Student: The target is a non-specific lipid-transfer protein from Rosaceae.

Target sequence: MARFEVSARGFAFTVLLVSMVVTTPYATNATITCGEVTALLTPCIPFGVLGGIVPPDCCAGIKGLNAAQNTTEDRRIACTCIQEGAARIPLIDYDRINTLGDLCGSPCPYKVYPSTDCSQVS

Starting binder: SEEEDEAEIRQLQQQIFILIKYFIAFLEEFAEAYKEAKAKAEAGGDEEEVEEELEELKEILREGVRQFNYFLNKLLSRLKEVEERRERRRNQ

Predicted starting complex, target first:
Amino acid sequence: MARFEVSARGFAFTVLLVSMVVTTPYATNATITCGEVTALLTPCIPFGVLGGIVPPDCCAGIKGLNAAQNTTEDRRIACTCIQEGAARIPLIDYDRINTLGDLCGSPCPYKVYPSTDCSQVS
Amino acid sequence: SEEEDEAEIRQLQQQIFILIKYFIAFLEEFAEAYKEAKAKAEAGGDEEEVEEELEELKEILREGVRQFNYFLNKLLSRLKEVEERRERRRNQ
């Protein structure tokens, strides 16, 4: 029997009971934030980890992200947010997540791998 | 007041950070269980029982992602409201 079987329900309760330690500065003007990138792309995590069908909400997030990247600075920030976020997801498949732009009909102008230098994205 | 708005913004940012921290821990627990189930499949275990275990784990991941996304969006929406209130106050 798997010890993991109650973790999803315990996750929701645990989150409600915990307090935060660190603040991050979020720029709310014309600049995209990692909070926004995370919210748009979290529906993609099951595809990135498991493969299979791309959830509709994932494609909506990809389209929203690409529409929000209006400047070179936006693209560099988004690249960094994705790179840092993906590095924390166990079992993530970088080749698979880099196909999402094409699969969702919203091509992304850059690829994100652990080796990507996001400061060079244009 | 502007001080109250800034304090609420910091609290919300802190809550978002800890939500992400717990989600990463959830993903790590999932990854361990998933790797163990895959290893049973490769070792020639009961194919039907192992496949059921894998499908249960996949659904746990999907549900955890849905719950995380739900709470993250609620916190981000509140953060945006408070930031807009602060901006209106600064423009008066």

Tutor: Every structure and outcome here is a computed prediction, not a laboratory measurement.

Student: Imagine the binder with I to L at position 24 and R to T at position 62. How would its affinity compare?

Tutor: It is predicted to be far lower, so the starting design remains the current lead. Binder I24, on the first helix, rests against target R88, and binder R62, on the second, against target P46. The variant cannot be placed reliably. Altered branching at 24 or shorter reach at 62 could be responsible.

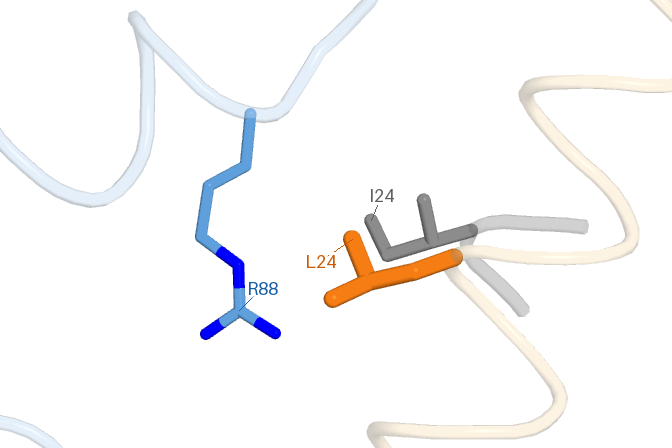
I to L at position 24 beside target R88, with the old side chain gray, the new one orange and the target blue. Here and below, any dashes link polar atoms that lie close in one sampled model; a bond that most other predictions lack is treated as absent in the text.

Student: Would F to W at position 17 and A to N at position 31 make the binder better?

Tutor: Probably not; it looks far worse, with no dependable binding arrangement. Binder F17 has no steady contact, but A31 nestles against target P90 and L91. A larger, polar asparagine may suit that nonpolar patch poorly, though this round doesn't isolate it.

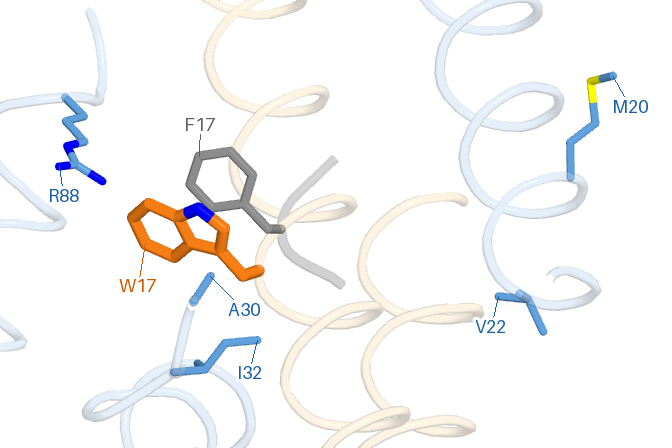
F to W at position 17, with target M20, V22, A30, I32 and R88.

Student: Do E to F at position 29 and A to P at position 33 sacrifice binding strength?

Tutor: Yes, predicted strength falls sharply, and the binder's placement becomes uncertain. Neither original residue steadily touches the target, so contacts don't explain it. Proline lacks the backbone hydrogen that helical bonding needs, so it may distort the first helix.

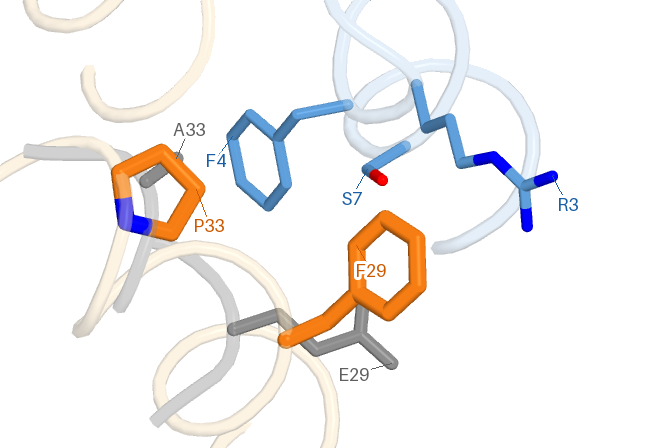
E to F at position 29 and A to P at position 33, overlaid on the earlier pose, with target R3, F4 and S7.

Student: Suppose F to W at position 17 comes with E to Q at position 83. How does affinity compare?

Tutor: It is predicted to be lower. Binder W17 gains packing and a hydrogen bond with target Y26, while position 83 keeps touching target T28. The contacts don't account for the loss: a new hydrogen bond need not mean a better design.

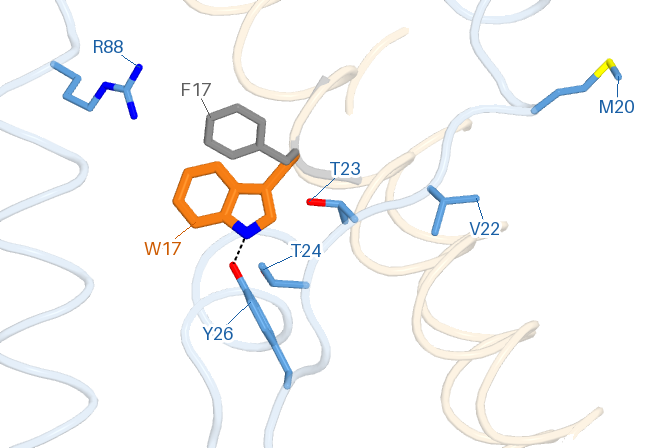
F to W at position 17, with target residues including M20, T24 and Y26.

Student: Would F to I at position 23 and K to S at position 58 improve it?

Tutor: Probably not; it looks much worse. Binder F23 lies against target F11 and I45, and binder K58 against target L50, whereas the variant has no trustworthy placement. Both replacements are smaller, so losing either the aromatic ring or lysine's long carbon chain may leave a gap.

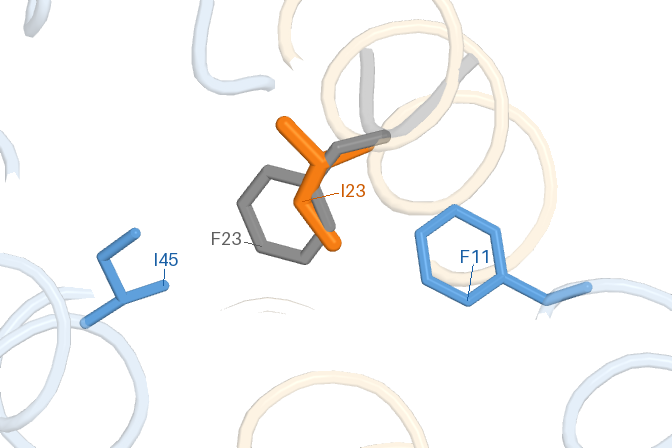
F to I at position 23, overlaid on the earlier pose, with target F11 and I45.

Student: Do I to V at position 20 and S to A at position 77 cost binding strength?

Tutor: No, predicted strength improves, and this becomes the current lead. Position 20 has no steady contact before or after, while binder A77 newly grazes target T24, P25 and Y26. The binder shifts, and its N69 gains a hydrogen bond to the backbone of target A39. That bond or alanine's preference for helices may help, but neither mutation can be credited alone.

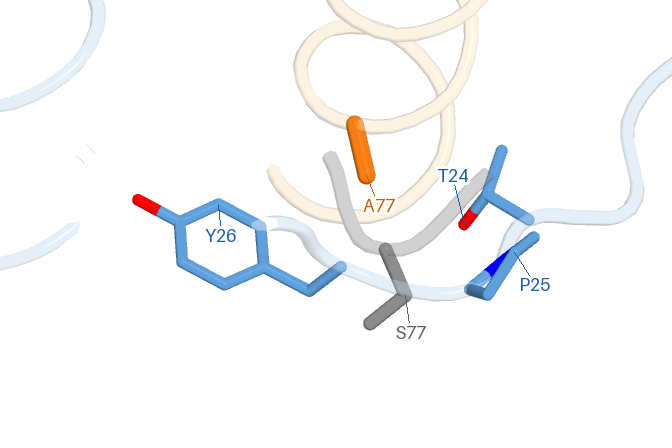
S to A at position 77, with target T24, P25 and Y26.

Student: Picture that lead with K to T at position 35 and K to R at position 40. What happens to affinity?

Tutor: Modelled affinity is higher, and both mutations carry forward. Binder K35 leans on target L91, which the shorter T35 only brushes. Position 40 has no steady contact either way. The pose shifts, but these contacts offer no clear reason for the gain.

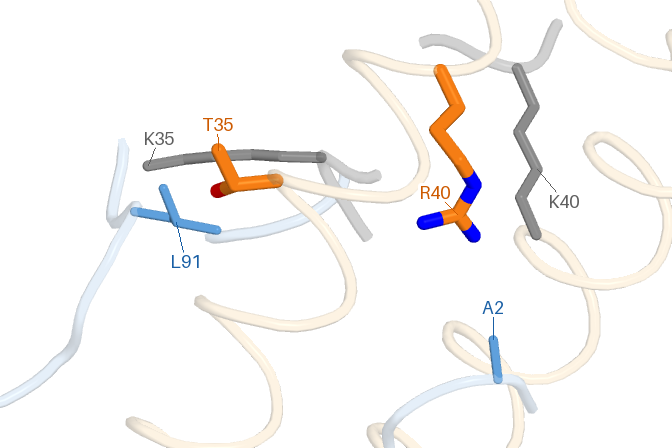
K to T at position 35 and K to R at position 40, with target A2 and L91.

Student: Would I to K at position 16 and T to K at position 35 make it better?

Tutor: Probably not; it looks far worse, so the current lead stays. Binder I16 touches target M20, whereas K16 forms a salt bridge with target D57 in a different binding arrangement. The restored binder K35 has no steady contact. Replacing a nonpolar side chain with a charge may favor a poorer placement, though the reversal at 35 could also matter.

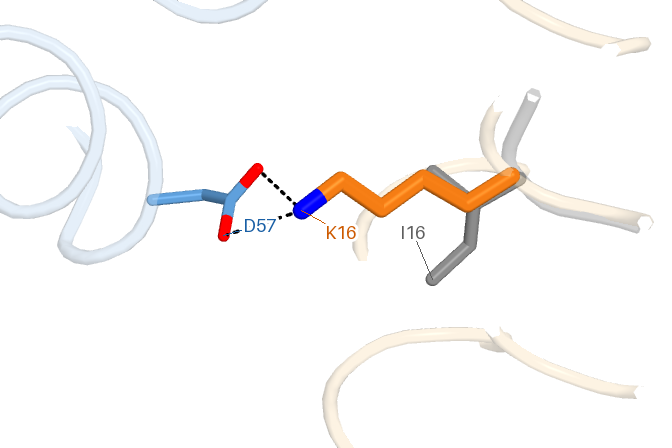
I to K at position 16, with the old binder overlaid on the new pose beside target D57.

Student: Do L to E at position 57 and L to M at position 75 sacrifice strength?

Tutor: No, predicted strength is preserved, though neither is kept. Binder position 57 loses target F4, as do binder F26 and A33, while position 75 still has no steady partner. Binder E56 gains a salt bridge with target R3. Either that compensates, or packing against F4 matters little.

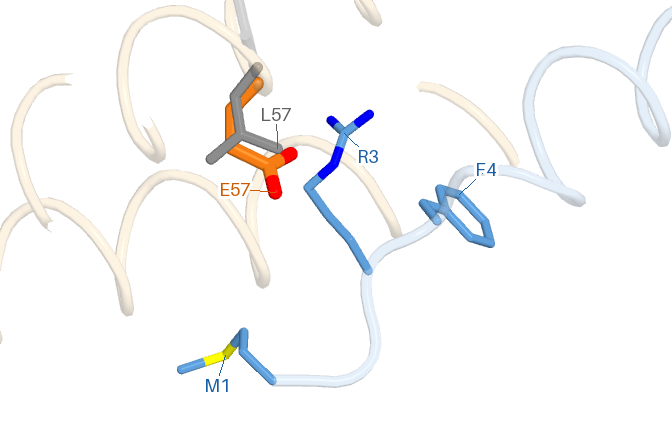
L to E at position 57, with target M1, R3 and F4.

Student: Imagine E to L at position 29 with L to V at position 57. How would affinity compare?

Tutor: It is predicted to be comparable, so the current lead stands. Both positions let go of target F4, while binder F30 picks up target V49 and binder Y34 picks up target L91. Again, F4 seems replaceable as a partner.

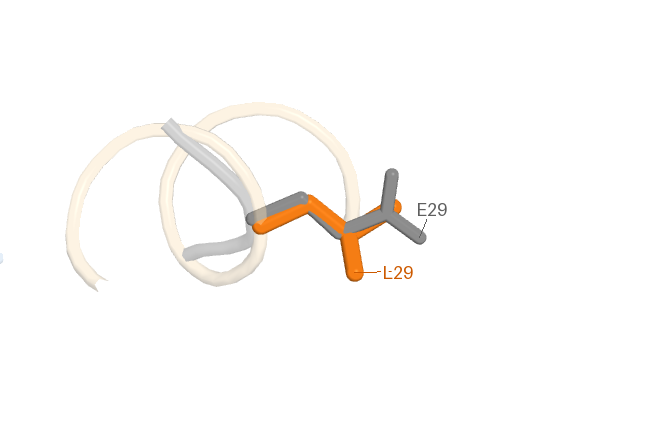
E to L at position 29, with the old binder overlaid on the new pose.

Student: Would Q to E at position 15 and F to N at position 71 help?

Tutor: Probably not; it looks unchanged, and neither is retained. Binder Q15 only skims target V18 and M20, and E15 loses even that. Position 71 has no steady contact in either form, which may be why it tolerates swapping a ring for a small polar group.

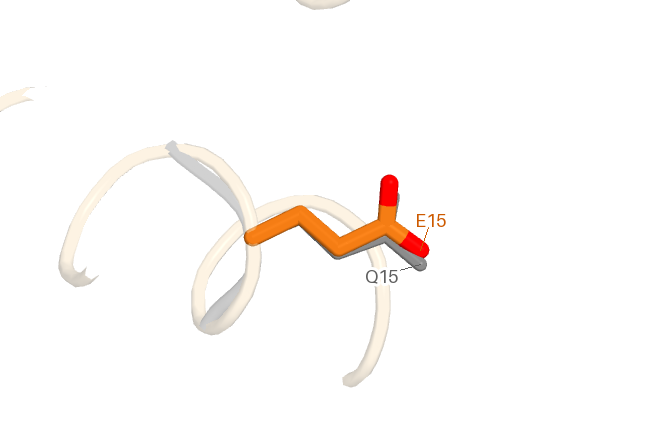
Q to E at position 15, with the old binder overlaid on the new pose.

Student: Do Q to H at position 13 and E to T at position 56 weaken binding?

Tutor: No, computed strength holds, without displacing the current lead. Binder H13 keeps glutamine's contact with target V22 and adds a hydrogen bond to its backbone, while position 56 loses target M1. These effects may cancel, or both may be small.

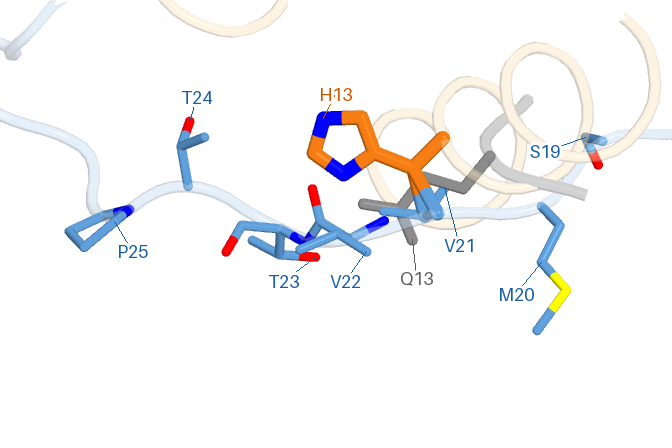
Q to H at position 13, with target S19 through P25.

Student: Consider F to K at position 17 and A to V at position 25. Where does affinity land?

Tutor: It is expected to be about the same, so neither carries forward. Binder position 17 trades target M20 for T24, and position 25 still lacks a steady contact. The current lead apparently doesn't need an aromatic ring at 17.

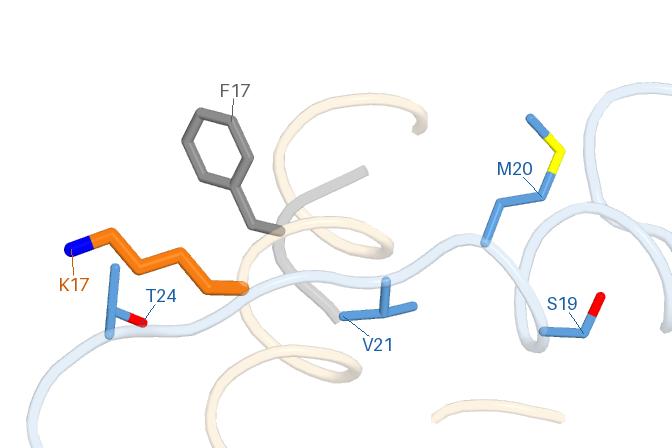
F to K at position 17, with target S19, M20, V21 and T24.

Student: Would Q to Y at position 15 and E to W at position 83 make a better binder?

Tutor: Probably not; it looks level with the current lead, which stays. Position 15 loses its faint contacts, while binder W83 reaches target P25 where glutamate has no steady partner. Extra aromatic bulk at these positions seems to buy little.

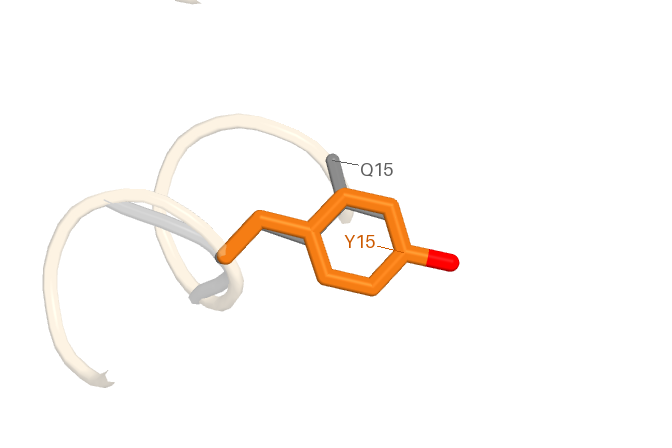
Q to Y at position 15, with the old binder overlaid on the new pose.

Student: Do Q to E at position 11 and N to K at position 69 sacrifice strength?

Tutor: Yes, predicted strength drops steeply, and both are discarded. Position 11 has no steady contact either way. Binder N69 hydrogen bonds to target T42 and the backbone of A39, and touches P43; K69 keeps only P43. A long, charged lysine may fit this close polar site badly, although the mutations aren't separated.

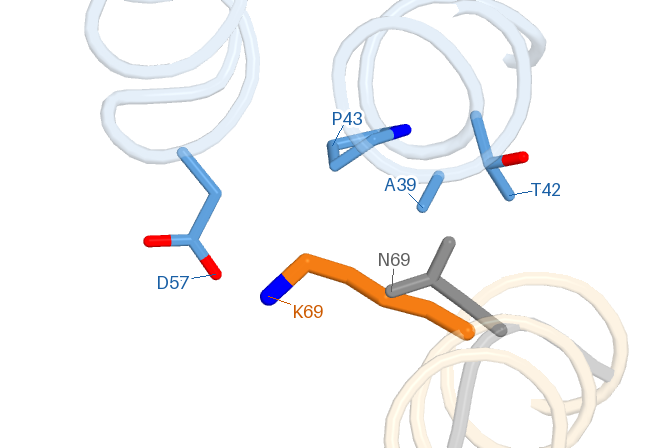
N to K at position 69, with target A39, T42, P43 and D57.

Student: Imagine E to D at position 29 and N to H at position 69. How would affinity compare?

Tutor: It is predicted to be higher, making this the current lead. Binder D29 loses glutamate's contact with target F4. Binder H69 keeps the hydrogen bond to the target's A39 backbone and sits against T42 and P43, no longer hydrogen bonding to T42. Binder V65 also gains contact with T42. Histidine offers a hydrogen-bonding group on a flat ring, so it may preserve the backbone bond that lysine loses while packing well. The mutation at 29 could contribute too.

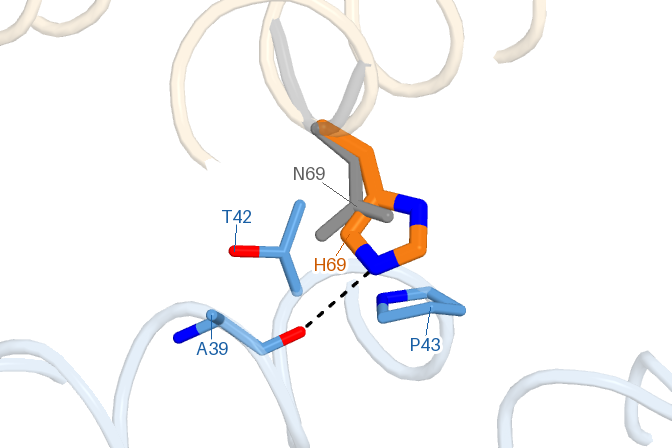
N to H at position 69, with the old binder overlaid on the new pose beside target A39, T42 and P43.

Student: Which design is best overall?

Tutor: The current lead: SEEEDEAEIRQLQQQIFILVKYFIAFLEDFAEAYTEAKARAEAGGDEEEVEEELEELKEILREGVRQFHYFLNKLLARLKEVEERRERRRNQ

It carries V20, D29, T35, R40, H69 and A77. It is predicted to bind far better than the start, with a confidently modelled interface.

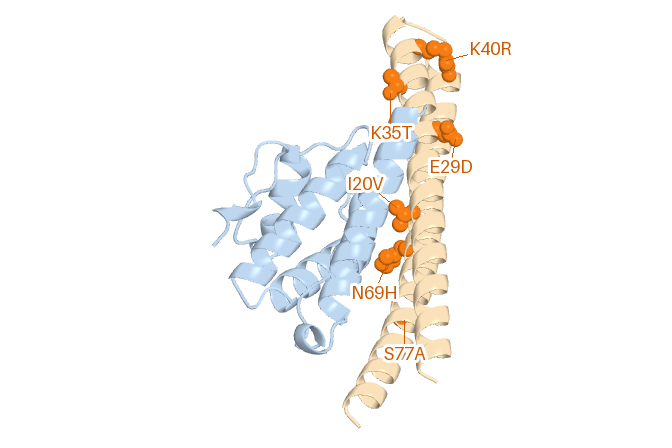
The whole final complex, with the target pale blue, the binder pale orange and side chains that differ from the start as orange spheres.

Student: What does this target want from a binder?

Tutor: The predictions favor two helices presenting a mostly nonpolar face. On the first, binder F23 meets target I45 and binder Y34 meets target L50, while binder I24, L27 and the small A31 cover target R88 through L91. On the second, binder K58, L61, R62 and V65 lay their carbon chains over target T42, I45, P46, V49 and L50. Binder F68, L72 and L76 extend that surface across target T42, A39, T38 and G35. Many of these positions are never varied, so their support is structural only.

At binder position 69, the predictions favor a side chain that can hydrogen bond to the target's A39 backbone, such as histidine or asparagine. Contacts with the target's first few residues seem negotiable, and added bulk at binder positions 15, 17 and 83 shows no benefit.

Because the mutations come in pairs, the warnings are inferences. The predictions argue against shrinking binder positions 23, 58 or 62, reshaping 24, placing a larger polar residue at 31, putting lysine at 16 or 69, and introducing proline within a helix.